Reading a nanobody against a SUMO protein, one mutation at a time

The target is a small ubiquitin-related modifier (SUMO) from the orchid genus Dendrobium, one of a family of small proteins that cells attach to other proteins. Every structure and every binding effect described here comes from computation, not from an experiment.

Target: MSGTNAGEEKKQDQGGTHINLKVKGQDGNELFFRIKRNTQLKKLINAYCERQSIGSDSIAFLFDGRRIGGEQTPHELEMEDGDEIDAMLHQIGG

The site centres on the target's strand E30 to K36, which alternates greasy and charged residues: L31, F32, F33 and I35 among E30, R34 and K36. Beside it are a helix carrying K43, L44, A47 and R51, a neighbouring strand with H18, N20, K22 and K24, and the loop residue T39. Much of this surface is positively charged.

The binder is a nanobody, numbered here sequentially along its chain. Its long third loop, CDR3, supplies most of the modelled contacts, with help from CDR2 and the framework.

Starting design: QVQLVETGGGLVQAGGSLRLSCAASGRLSDMEIVAWFRQAPGTEREFVALIFRDGDTLYADSVKGRFVISRDNDKNMAYLQMNSLKSEDTAIYYCGADRGNPGAELYFLNELSYWGQGTQVTVSS

Here is the predicted structure of the unmutated complex.
């Protein structure tokens, strides 16, 4: 029995599926967003900052203790439905 | 425009169950989001549960495993089944809904376009 190498390519399957994320601020405020898995997180970051009247340069977002960037997606970070993002203000050098 | 009317509130003993209903005056199938929020005296309105058109759901941690949200688009109804009720569940419960935007990549869930007048739920010991 011989295996033939079949060039297996990962298929991107990022369409249509939303997940729900909680963004929790340092003041305990909780905002809830539903976002497509393939949407860049800058949309969530911008929406959060707009509703909190905070400049995006003065705030960091953490997932599993790691800082996330706006160009990343929930799919790339392997976020699951119901996951929590922490929003942390820079109070020095921000 | 859509009007929402909650029913099913009342007095119930701790450990009991209650089912809230939310009747929509228009087509509920046009609503991407249907949700329940609650407000106790002296507190801010608190998220309870939400159901999307595709059936996906979200629950507040305080009610997970005890409450079940559902929707029946054919009857223009949404429901909140509340089990194992506790005194801290005492509040006015509000039904809310929002059309969303087909193709939208992001929805903000804390503010909805349509709200009912609320129904009182009181849990006694």
């Amino acid at each position: 029995m011989s295996g033939t190498n079949a060039g297996e390519e990962k298929k991107q399957d990022q369409g249509g599926t939303h997940i729900n994320l909680k963004v929790k601020g340092q003041d305990g405020n909780e905002l809830f967003f539903r976002i497509k898995r393939n949407t860049q997180l800058k949309k969530l970051i911008n929406a959060y900052c707009e509703r909190q009247s905070i400049g995006s340069d003065s705030i960091a977002f953490l997932f599993d203790g790691r800082r996330i960037g706006g160009e990343q997606t929930p799919h790339e970070l392997e976020m699951e439905d119901g996951d929590e993002i922490d929003a942390m203000l820079h109070q020095i050098g921000g | 425009q859509v009007q929402l009317v909650e029913t099913g509130g009342g007095l119930v003993q701790a450990g009991g169950s209650l089912r809230l209903s939310c009747a929509a005056s228009g087509r509920l199938s046009d609503m991407e989001i249907v949700a329940w929020f609650r407000q106790a005296p002296g507190t801010e309105r608190e998220f309870v549960a939400l159901i999307f058109r595709d059936g996906d759901t979200l629950y507040a941690d305080s009610v997970k495993g005890r409450f079940v949200i559902s929707r029946d688009n054919d009857k223009n109804m949404a429901y909140l089944q509340m089990n194992s009720l506790k005194s801290e569940d005492t509040a006015i419960y509000y039904c809310g809904a929002d059309r969303g935007n087909p193709g939208a990549e992001l929805y903000f869930l804390n503010e909805l376009s349509y709200w009912g007048q609320g129904t009182q739920v009181t849990v006694s010991s």

Each candidate below changes the incumbent, meaning the best design so far. The starting design is the first incumbent.

The first candidate carries L106Q/N110M, both in CDR3. It scores far below the incumbent, which stays. In the incumbent, L106 sits against the target's F33, I35, K43 and L44, while the N110 side chain hydrogen-bonds to the backbone of E30 and F32. Neither new residue is placed with confidence. A polar glutamine probably suits the greasy patch poorly, but the pair cannot be separated.

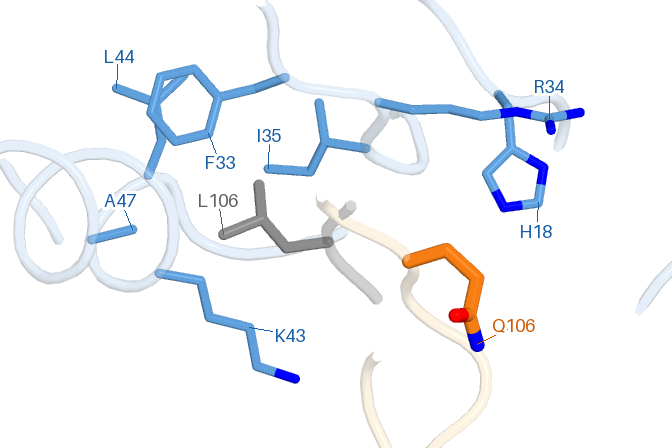
L106Q, with the old side chain in gray, the new one in orange and target residues including F33, I35, K43 and L44 in blue. Only one of the repeated predictions is pictured each time, with dashes for its possible hydrogen bonds; the text goes by what most predictions agree on, which may be fewer bonds.

Next comes G103W/L106I, again in CDR3. The modelled interaction is essentially unchanged, and the incumbent stays. I106 touches the same four target residues as L106 did, as might be expected from a greasy side chain of similar size. G103 has only a marginal contact with the target's K36, and W103 finds no lasting one.

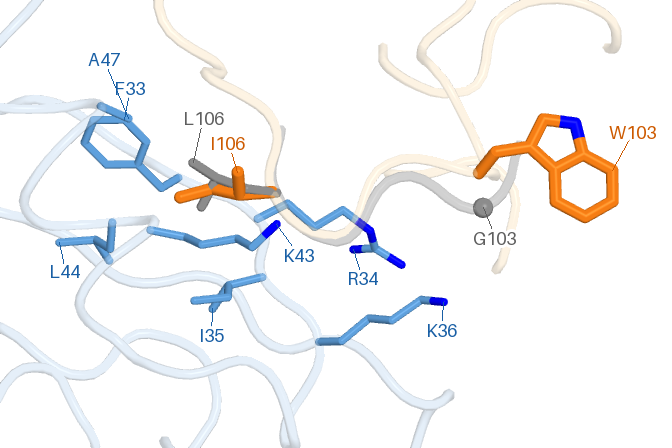
G103W and L106I, with target residues including F33, I35, K36, K43 and L44.

E105W is predicted to bind far more weakly than the incumbent and is dropped. E105 pairs backbone to backbone with the target's K36, lies against T39 and K43, and forms a salt bridge with K43. The model gives W105 no reliable position. Tryptophan is bulky and uncharged, so it cannot replace that salt bridge.

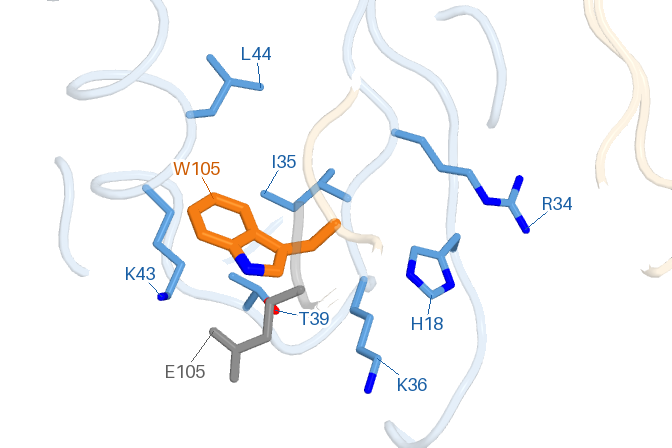
E105W laid onto the earlier design's pose, with target residues including K36, T39 and K43.

At the neighbouring position, Y107F ranks lower than the incumbent, which is kept. Y107 pairs its backbone with that of the target's R34 and rests its side chain on the same residue. The change removes only a hydroxyl group, yet the placement of F107 becomes uncertain. The listed contacts do not show why.

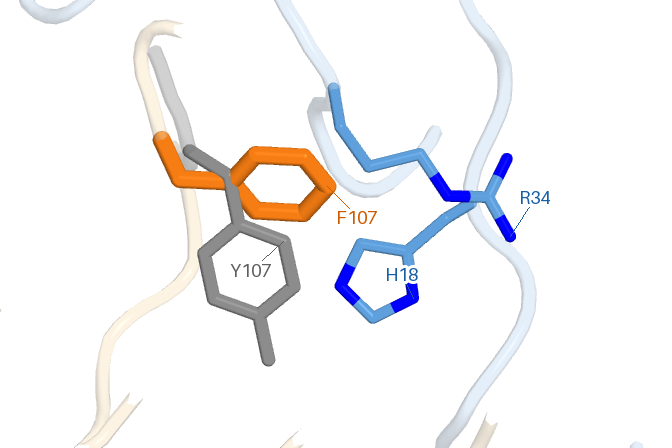
Y107F, with target residues H18 and R34.

L109W is predicted to be very harmful, and the incumbent holds. L109 shares a backbone-to-backbone hydrogen bond with the target's F32 and nestles against F32, F33 and R34. W109 has no dependable pose. Its much larger side chain may simply be too big for the space leucine fills.

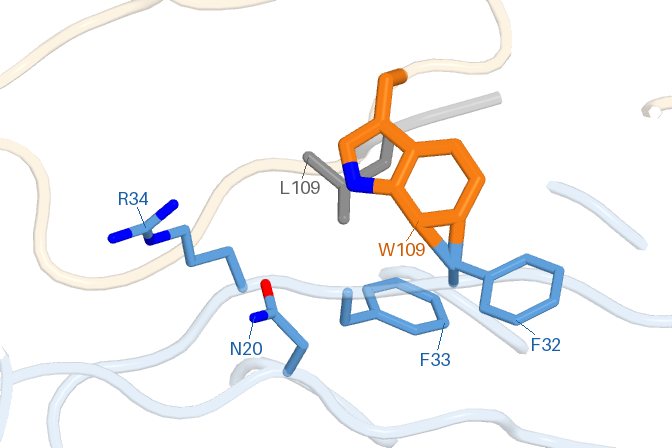
L109W, with target residues N20, F32, F33 and R34.

With A104D, the prediction is about level with the incumbent, so nothing is carried forward. The binder's backbone at 104 hydrogen-bonds to the target's H18 before and after, and this contact does not depend on the side chain. Small gains appear nearby, with E105 bonding to T39 and Y107 touching H18, but they bring no clear benefit.

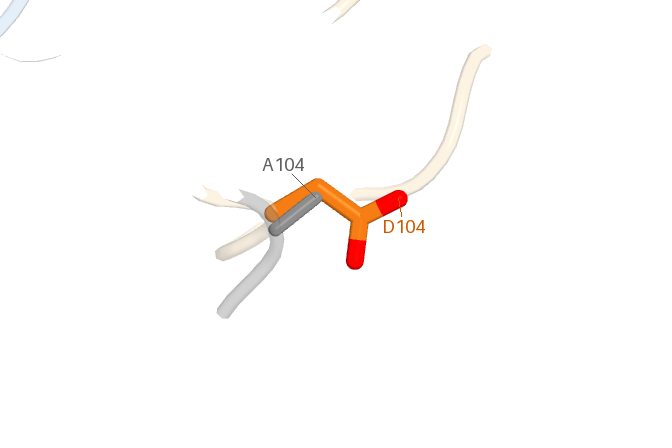
A104D, where no target residue is close enough to be drawn.

L109F scores far below the incumbent and is set aside. The leucine's contacts with F32, F33 and R34 are as before, and F109 cannot be placed with confidence. Phenylalanine is greasy too, so greasiness alone does not seem to be enough here; the size or flat shape of the ring may be the problem.

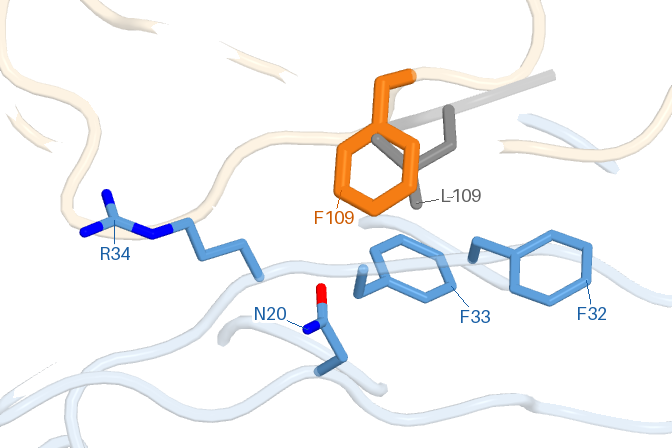
L109F, with target residues N20, F32, F33 and R34.

The candidate E105D/F108D ranks higher and becomes the incumbent. D105 keeps the backbone pairing with the target's K36 and the contacts with T39 and K43, and its salt bridges now reach both K36 and K43. F108 had rested on L31, F33 and R51; D108 gives up L31 but forms a salt bridge with R51. Elsewhere, N110 loses its bond to the backbone of E30. Acidic side chains plausibly suit this basic surface, though the gain cannot be assigned to either mutation.

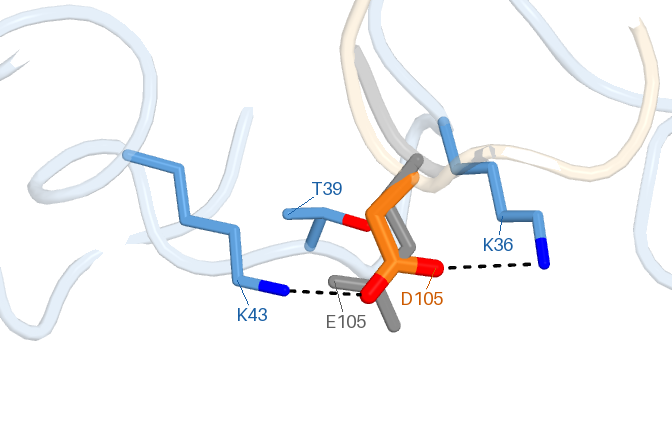
E105D, with target residues K36, T39 and K43.

E111L makes the modelled interaction much stronger, and it is carried forward. E111, near the end of CDR3, forms a salt bridge with the target's R51 and also lies against it. L111 keeps the contact but not the charge. Perhaps the acid is dispensable here because D108 already offers R51 a negative partner, but the contacts do not explain so large a gain.

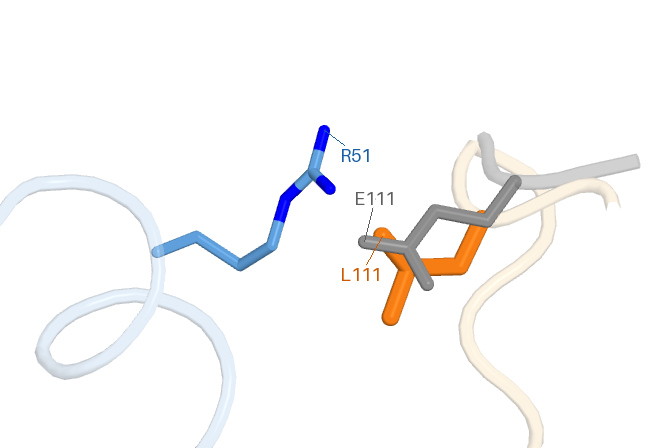
E111L, with target residue R51.

Y59I, in CDR2, is predicted to bind more weakly than the incumbent, which remains in place. Y59 only grazes the target's F32, and I59 has no stable contact at all. So little is lost at the interface that the contacts leave the drop largely unexplained.

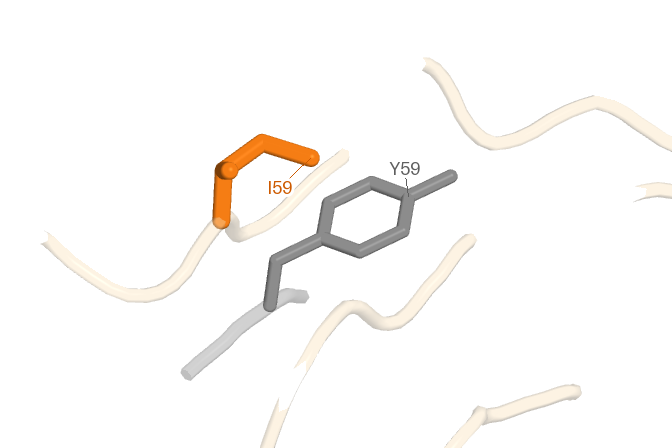
Y59I, where no target residue is close enough to be drawn.

L109W returns, now on the improved incumbent, and again scores far below it. This time the tryptophan is placed: it keeps the backbone pairing with the target's F32 and touches F33 and R34, but its side chain no longer rests on F32. Y107 gains a contact with H18, which does not compensate. The bulk of tryptophan remains the likely difficulty.

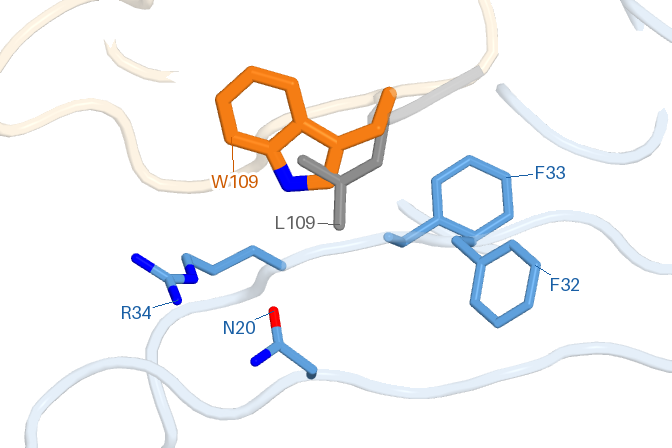
L109W in the newer design, with target residues N20, F32, F33 and R34.

L106V ranks below the incumbent and is not kept. V106 still meets the target's F33, I35, K43 and L44, exactly the residues L106 meets, while F52 in CDR2 loses its contact with N20. Valine is smaller than leucine, so it may fill the greasy patch less completely.

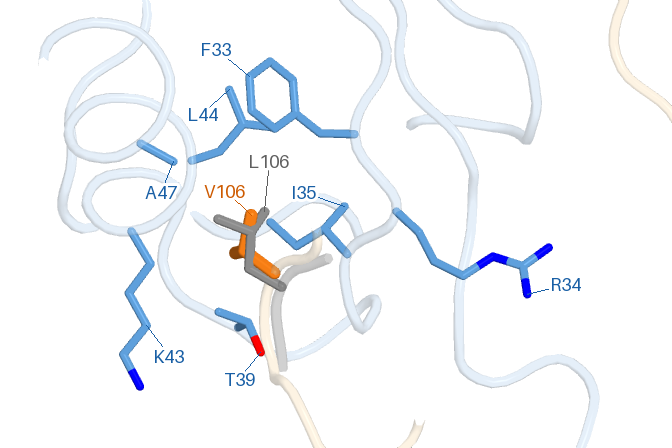
L106V, with target residues including F33, I35, K43 and L44.

The candidate D105L/Y107G is predicted to bind far more weakly, so the incumbent stays. D105 holds its salt bridges to the target's K36 and K43, and Y107 its backbone pairing with R34. Neither replacement has a trustworthy position. Losing the negative charge at 105 is a plausible cause, but the glycine may share the blame.

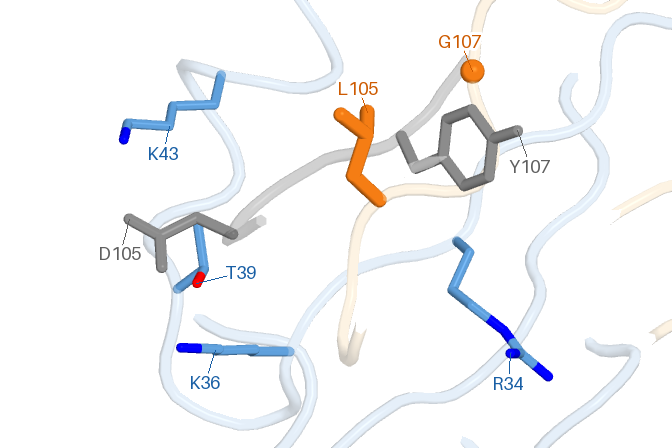
D105L and Y107G laid onto the earlier design's pose, with target residues R34, K36, T39 and K43.

E32F, in CDR1, is predicted to be severely harmful and goes no further. In the incumbent, E32 forms a salt bridge with the target's R34. The model cannot settle F32 of the binder confidently, and an uncharged ring could not restore that salt bridge in any case.

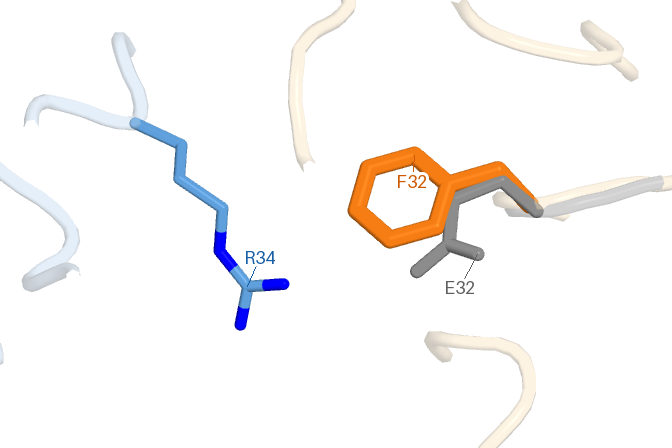
E32F laid onto the earlier design's pose, with target residue R34.

Y107I scores above the incumbent and takes its place. The backbone pairing with the target's R34 is unchanged, and the isoleucine side chain now rests on R34, a contact Y107 lacks in this incumbent. A compact, greasy side chain may fit better here than an aromatic ring, which would also be consistent with the poor showing of Y107F.

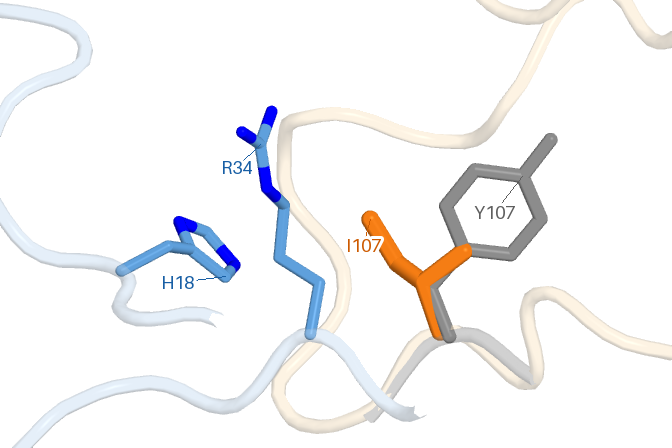
Y107I, with target residues H18 and R34.

D105N ranks far below the incumbent, which is retained. D105 pairs its backbone with the target's K36, forms salt bridges with K36 and K43, and touches T39. N105 keeps only faint contact with R34 and K43. Asparagine is nearly the same size as aspartate but neutral, so the missing charge is the likeliest reason.

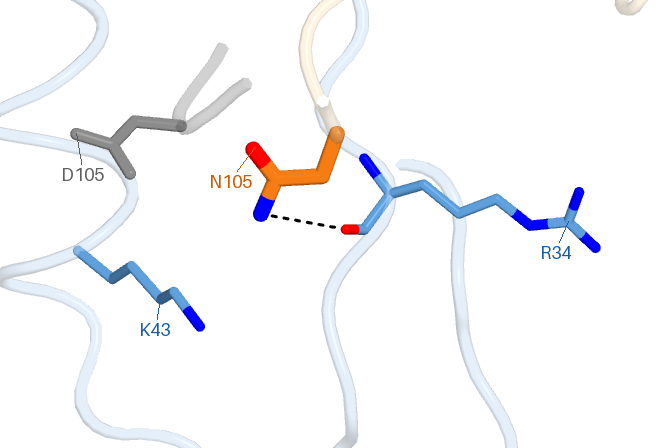
D105N, with the old binder laid onto the new pose and target residues R34 and K43.

The overall best design is therefore the one that combines E105D, F108D, E111L and Y107I, and it is predicted to rank far above the start.

Final design: QVQLVETGGGLVQAGGSLRLSCAASGRLSDMEIVAWFRQAPGTEREFVALIFRDGDTLYADSVKGRFVISRDNDKNMAYLQMNSLKSEDTAIYYCGADRGNPGADLIDLNLLSYWGQGTQVTVSS

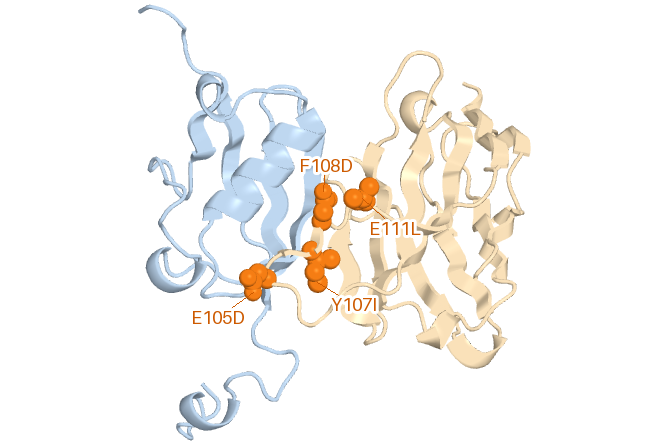
The whole final complex, with the target in pale blue, the binder in pale orange and the side chains that differ from the start as orange spheres.

What does this target want from a binder? The predictions favor a CDR3 that runs along the E30 to K36 strand, with its side chains matched to what each one meets. Position 105 wants a negative charge facing K36 and K43: tryptophan and asparagine both fail there, and leucine fails alongside Y107G. Whether aspartate beats glutamate is untested on its own.

Position 106 wants a greasy side chain of leucine's size against F33, I35 and L44. Isoleucine appears to serve, valine falls short, and glutamine fares badly in a pair. Position 109 wants leucine itself, since the larger aromatics lose heavily. At 107, isoleucine is favored over tyrosine, and phenylalanine offers no improvement.

Facing R51, aspartate at 108 and leucine at 111 belong to the best design, though the share owed to 108 is unknown. Glutamate at 32 is strongly favored over phenylalanine, even though its salt bridge is not among the final design's listed contacts. Tyrosine at 59 is worth keeping, while 104 tolerates change. Above all, the predictions advise against giving up the acid at 105 or forcing an aromatic ring into 109.